Mutating a nanobody against a Marinococcus DUF2507 protein

The starting design is a 121-residue nanobody that sits on a DUF2507 domain-containing protein from Marinococcus, using its three CDRs and part of its framework to cover a loop and the acidic helix that follows. All structures and outcomes here are computational predictions, and none comes from an assay.

Target: MKKVVMEMEEETNKSTAFGYELLRKNVLPDILGSDEHAILYWAGKQLARRYPCSSPAEVADFFRDAGWGEIEWKKERKKDAIAELSYYAKEAPYTKALEGGFLAEQWSQMKNTYAETYIEEKQKSITMHIKWE

Starting nanobody: QVQLVESGGALVQPGGSLRLSCAASGFTYRPYRMRWYRQAPGKEREWVAGINVFSGSASYEDSVEGRFTISRDDARNTVYLQMNSLKPEDTAVYYCAALARVSYFDYKEYWGQGTQVTVSS

The predicted pose of the binder on its target:
């Protein structure tokens, strides 16, 4: 056996929605305290290094596969991109810093420069503003 | 040793169809994502389609969406690109690529040698 075989995809569960909610809503905030946003933003960048995407379309696939929501790209301009994240806003009352850091690092890699993500929360959606130099 | 071998490239008339294959072997870790790129003469290589090997999720560059389909056959460790409604603009060398883990923290993209698709009008 010389290959890493992913556990069979037909496996019944990798995680549950409740278990994920417990981690994002309760466990991580309790552990990280006032540093939660900064640490999760950094952690999102680390994830993006492990799972580099080749296009905005692949990023949207990753969000869907990760349970981070459905992403819709509104615009891409010379120095910024705007994504809208469709979401059950009341069912996900936790910081999106992890997702933001992931986006920032993906665009840093794709544009070969520094990128940052700014998050704007509205009642029914979250807007991610990715800006790079 | 890692190998990606493309096949199926041909000369075809506009409106025709082709199916490209990419056979993968020699990976220590199963690739996370398989991709097709293409490079037309005098242009930069561009991403065409990708598939997450574990989830089956597929995505496409805008100009091929609806015409091209990426798929996989896990039993054969092979990824396909079905290309329909081919246009002269689709003429290029098509490359298969695999994004695969090389260590706990690192991924690398591996490349095939390419297969030529020509759509003549």
């Amino acid at each position: 056996m010389k290959k890493v075989v992913m556990e069979m995809e037909e496996e019944t569960n990798k995680s549950t929605a409740f278990g994920y909610e417990l981690l994002r809503k309760n466990v991580l905030p309790d552990i990280l305290g006032s540093d939660e946003h900064a640490i999760l933003y950094w952690a999102g960048k680390q994830l993006a290094r492990r799972y580099p995407c080749s296009s905005p379309a692949e990023v949207a696939d990753f969000f869907r596969d990760a349970g981070w929501g459905e992403i819709e790209w509104k615009k891409e301009r010379k120095k910024d991109a705007i994504a809208e994240l469709s979401y059950y806003a009341k069912e996900a009352p936790y910081t999106k810093a992890l997702e933001g850091g992931f986006l920032a690092e993906q665009w840093s890699q794709m544009k070969n420069t520094y990128a940052e993500t700014y998050i704007e929360e509205k009642q029914k959606s979250i807007t991610m503003h990715i800006k790079w130099e | 040793q890692v190998q990606l071998v493309e096949s199926g490239g041909a000369l075809v008339q506009p409106g025709g169809s082709l199916r490209l294959s990419c056979a993968a072997s020699g990976f220590t870790y199963r690739p996370y994502r398989m991709r097709w790129y293409r490079q037309a003469p005098g242009k930069e290589r561009e991403w065409v389609a990708g598939i997450n090997v574990f989830s089956g999720s597929a995505s496409y560059e805008d100009s091929v969406e609806g015409r091209f389909t990426i798929s996989r056959d896990d039993a054969r460790n092979t990824v396909y690109l079905q290309m329909n409604s081919l246009k002269p603009e689709d003429t290029a060398v098509y490359y298969c690529a695999a994004l695969a883990r090389v260590s706990y923290f690192d991924y690398k993209e591996y490349w095939g040698q390419g297969t030529q698709v020509t759509v003549s009008s």

Numbering is sequential along each chain, not an antibody scheme. Around the loop, the binder's Tyr107, Tyr32 and Leu99 rest on target Arg50, Tyr51 and Pro52 respectively. In the middle, binder Arg33 and Arg35 form salt bridges with target Glu58, while framework Tyr37 and Trp47 meet target Ser54. Along the helix, binder Asn52, Ser55 and Ser57 hydrogen bond to target Asp65.

With Y29L+N52R+Y104D, the predicted interaction with the target is greatly weakened. Neither binder tyrosine has a steady contact to lose, whereas Asn52 bonds to target Asp65. Arginine may be too long there despite its complementary charge, but the variant has no reliable pose to inspect. The start remains the working design.

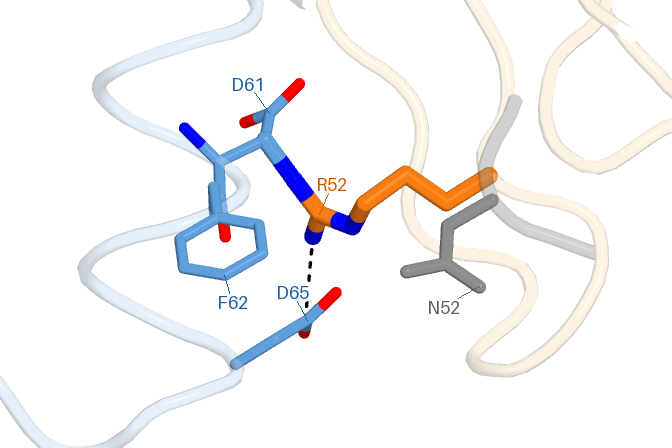
N52R is shown with the old side chain in gray, the new one in orange, and target Asp61, Phe62 and Asp65 in blue. In every panel, a dashed line is a polar contact in that particular model; the discussion ignores those that don't recur across predictions.

S57R+Y107L in the binder is expected to raise affinity. Arg57 replaces serine's hydrogen bond to target Asp65 with a salt bridge and lies along Asp61 and Arg64. The acids plausibly offset the like charge of Arg64. Binder Leu107 keeps tyrosine's contact with target Arg50 and adds Tyr51. Either mutation could be responsible, and both enter the working design.

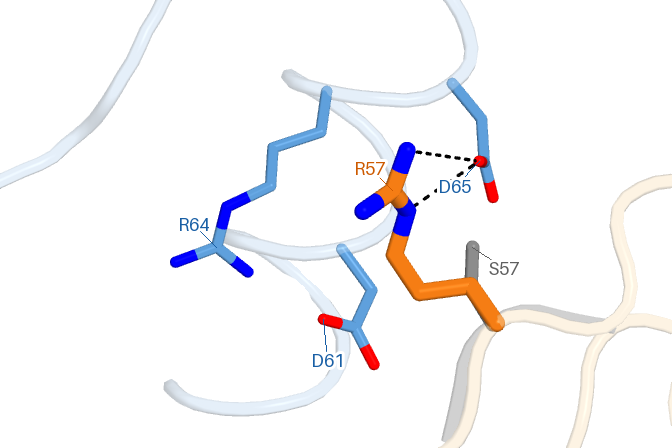
S57R is shown with target Asp61, Arg64 and Asp65.

Carrying Y32K+S59T, the modelled complex appears more stable than the working design. Binder Lys32 only grazes target Tyr51, and Thr59 stays against target Ala57 but loses serine's hydrogen bond to Asp61. The benefit may lie in rearranged neighbours: binder Arg33 moves from target Glu58 to Tyr51, and Asn52 gains a bond to target Asp61, although binder Ser55 lets go of Asp65. Both mutations are kept.

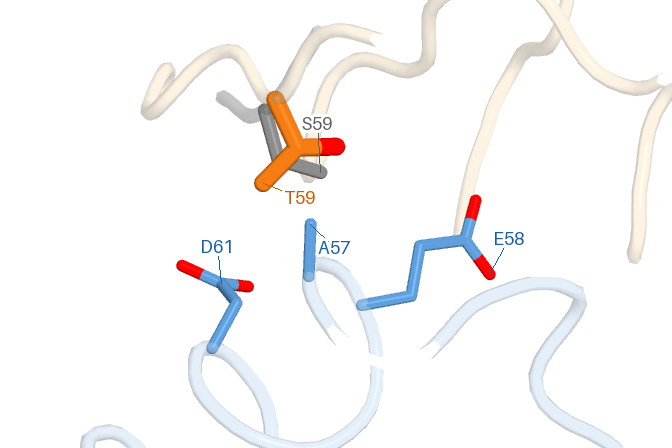
S59T is shown with target Ala57, Glu58 and Asp61.

In the N52R+R57D+L99M variant, predicted binding is much weaker. No dependable pose emerges. In the working design, Asn52 and Arg57 both engage target Asp61 and Asp65, and Leu99 lies against target Tyr51 and Pro52. An aspartate facing those acids would probably be repelled, though this step cannot separate the mutations. All are dropped.

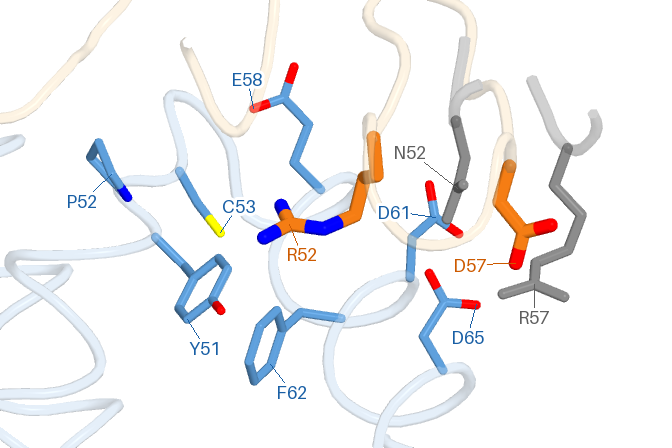
N52R and R57D are shown with target Tyr51, Glu58, Asp61, Phe62 and Asp65.

K32F+R57S is expected to lower affinity sharply. Binder Lys32 has little contact to give up, but Arg57 bridges to target Asp61 and Asp65, which a short, neutral serine cannot do. That loss is the likelier cause, although the variant cannot be placed with confidence. The working design stands.

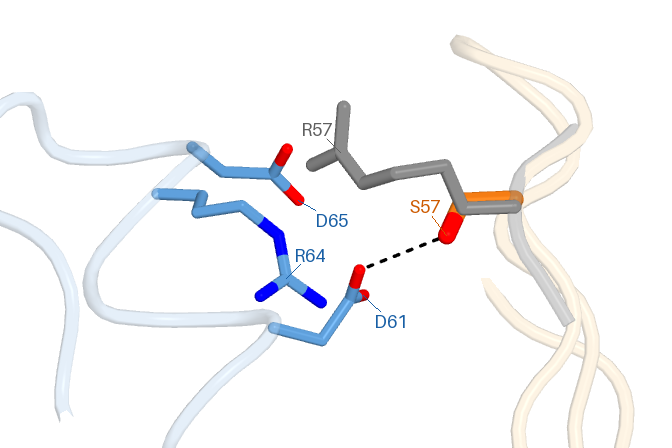
R57S is shown with target Asp61, Arg64 and Asp65.

With N52Y+L107W, the computed complex looks far less stable. Large rings replace binder Asn52, which bonds to the helix aspartates, and Leu107, which sits against target Arg50 and Tyr51. Crowding is a reasonable guess, but there is no trustworthy pose to confirm it, and neither mutation is kept.

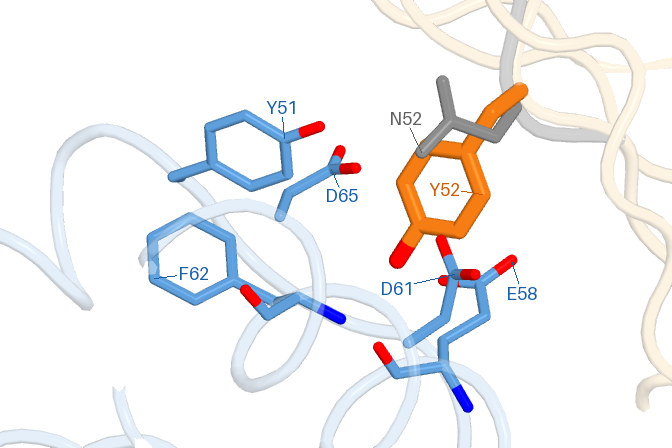
N52Y is laid onto the earlier design's pose beside target Tyr51, Glu58, Asp61, Phe62 and Asp65.

In the R33I+F54E variant, the predicted interaction is weakened. The nanobody adopts a different pose. Its Ile33 touches target Tyr51 and Pro52 but lacks arginine's hydrogen bond to Tyr51 and salt bridge to Asp61. Binder Phe54 only brushes target Asp65, whereas Glu54 lands near target Glu58. Both mutations make the binder more negative, which probably suits this acidic site poorly. They are discarded.

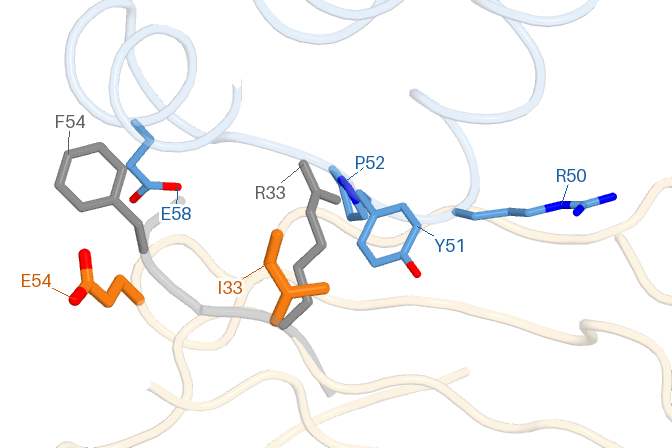
R33I and F54E are shown with target Arg50, Tyr51, Pro52 and Glu58, with the old binder laid onto the new pose.

R35N+N52L+R57H is expected to cost a great deal of affinity. It removes binder Arg35, which bonds to the target's Pro52 backbone, Ser54 and Glu58, together with both CDR2 partners of the helix aspartates. Leucine's side chain cannot hydrogen bond, and histidine is mostly neutral, so lost polar pairing may explain why no clear pose forms. The working design is unchanged.

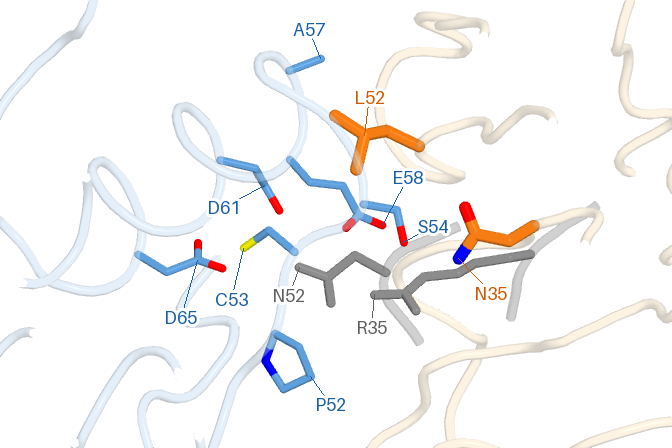
R35N and N52L are shown with target Pro52, Ser54, Glu58, Asp61 and Asp65.

Carrying L99I+L107I, the modelled complex appears much less stable. Binder Ile99 loses leucine's hold on target Tyr51 and Pro52, and Ile107 keeps target Arg50 but loses Tyr51. Binder Arg33 also leaves Tyr51, although Lys32 settles against it. Isoleucine branches closer to the backbone than leucine, so shape seems to matter here as well as hydrophobicity. Both leucines stay.

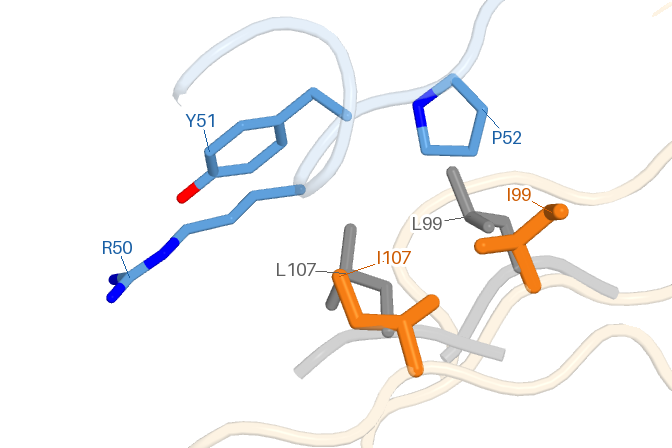
L107I and L99I are shown with target Arg50, Tyr51 and Pro52.

With K32F+V53G+T59M, the predicted interaction is strengthened. Where lysine hardly reaches target Tyr51, binder Phe32 nestles against Tyr51 and Phe62. Binder Met59 extends threonine's contact with target Ala57 to Glu58 and Asp61, while position 53 has no steady contact before or after. Binder Arg33 returns from target Tyr51 to Glu58, and Arg35 loses its bond to target Ser54. Broader packing is a plausible reason for the gain, though no mutation is isolated. All three join the working design.

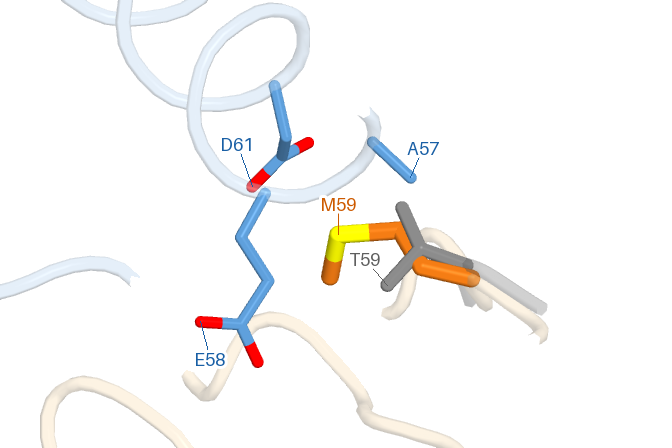
T59M is shown with target Ala57, Glu58 and Asp61.

N52D+L107G is expected to reduce affinity severely. Aspartate matches the size of binder Asn52 but swaps a hydrogen bond donor for a negative charge beside target Asp61 and Asp65. Glycine removes the side chain resting on target Tyr51. Either could explain the lack of a convincing pose, and both are dropped.

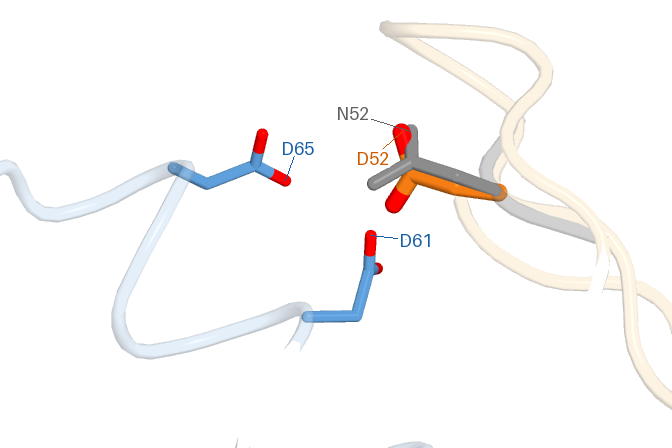
N52D is laid onto the earlier design's pose beside target Asp61 and Asp65.

With N52W+L107I, the computed complex appears far less stable than the working design. Its pose is uncertain. Tryptophan may not fit where binder Asn52 meets the target's aspartates, and isoleucine may again miss target Tyr51. Neither is carried forward.

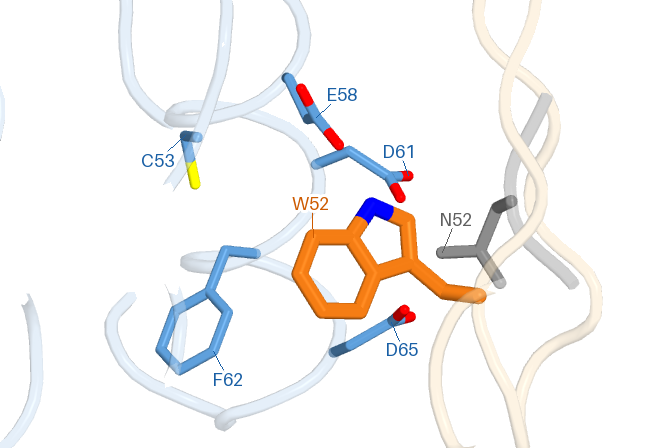
N52W is shown with target Cys53, Glu58, Asp61, Phe62 and Asp65.

In the F32L+G50Y+R57H variant, predicted binding is greatly weakened. The binder gives up its ring against target Tyr51 and Phe62, and its arginine against Asp61 and Asp65. Binder Gly50 just touches target Glu58, so a tyrosine there may lack room. Without a reliable pose these remain guesses, and the working design stands.

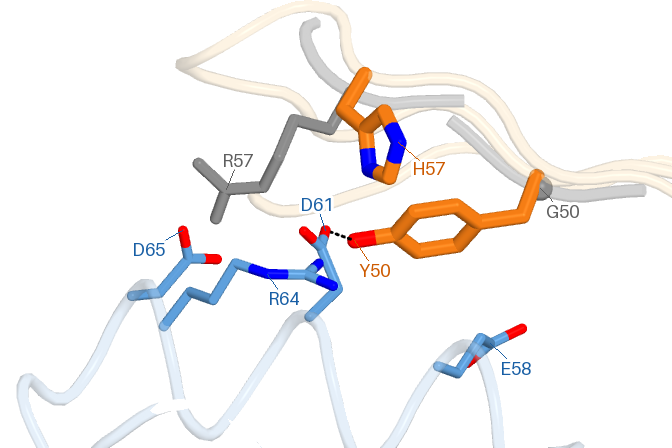
R57H and G50Y are shown with target Glu58, Asp61, Arg64 and Asp65.

N52Y+L107M is expected to lower affinity steeply. Methionine is a fairly mild replacement for the leucine on target Tyr51, yet the variant finds no clear placement. That points toward the loss of binder Asn52 and its bonds to the aspartates, without proving it. The pair is set aside.

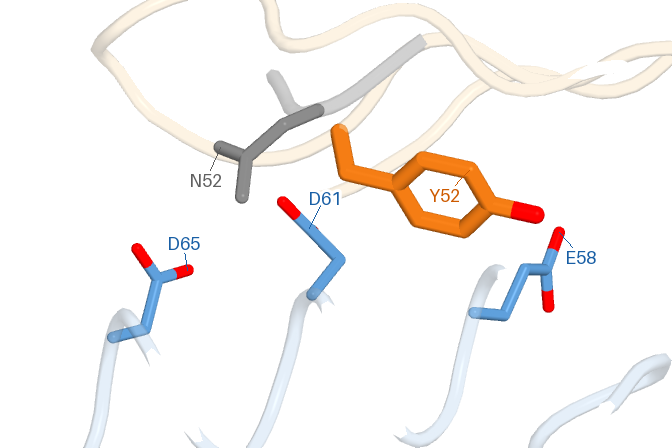
N52Y is laid onto the earlier design's pose beside target Glu58, Asp61 and Asp65.

Carrying R35G+R101P+F105I, the modelled complex appears less stable. Binder Gly35 loses arginine's bonds to target Glu58 and the Pro52 backbone, Pro101 loses a faint touch on target Tyr51, and Arg33 trades target Asp61 for the Pro52 backbone. Target Arg50, only grazed by binder Phe105, gains a backbone hydrogen bond with Ile105 and contact with Leu107, apparently too little to compensate. These mutations are not kept.

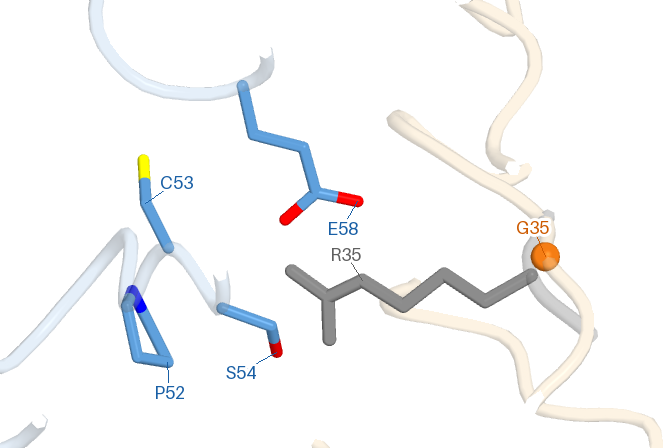
R35G is shown with target Pro52, Cys53, Ser54 and Glu58.

The best design overall is the start plus Y32F+V53G+S57R+S59M+Y107L. It is predicted to bind far better than the start, with moderate confidence in the modelled interface.

Final nanobody: QVQLVESGGALVQPGGSLRLSCAASGFTYRPFRMRWYRQAPGKEREWVAGINGFSGRAMYEDSVEGRFTISRDDARNTVYLQMNSLKPEDTAVYYCAALARVSYFDLKEYWGQGTQVTVSS

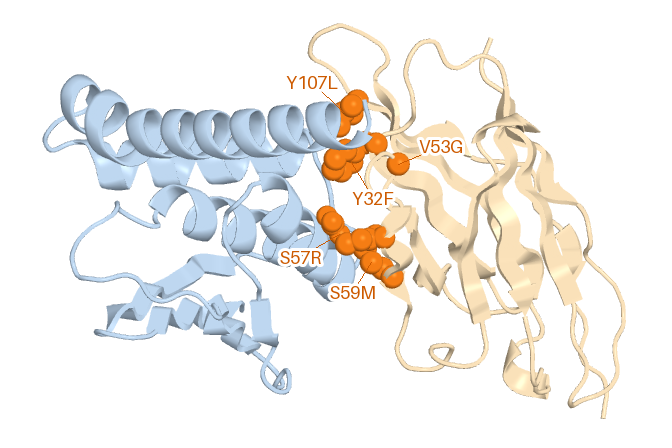
The final complex is shown with the target in pale blue, the binder in pale orange, and side chains that differ from the start as orange spheres.

Against this target's acidic helix, the predictions favor positive charge and hydrogen bond donors in particular places: binder Arg33 and Arg35 at target Glu58, and Arg57 with a compact Asn52 at target Asp61 and Asp65. Around these they favor hydrophobic packing, with binder Phe32 on target Tyr51 and Phe62, Met59 along the helix, and Leu99 and Leu107 on target Pro52 and Tyr51. Framework Tyr37 and Trp47 also carry the interface near target Ser54, though neither is varied.

Because every step combines mutations, lessons about single positions are inferences. With that caution, the predictions argue against adding acids to CDR2, removing the interface arginines, swapping both leucines for isoleucine, or replacing binder Asn52, since every variant that changes it fares far worse.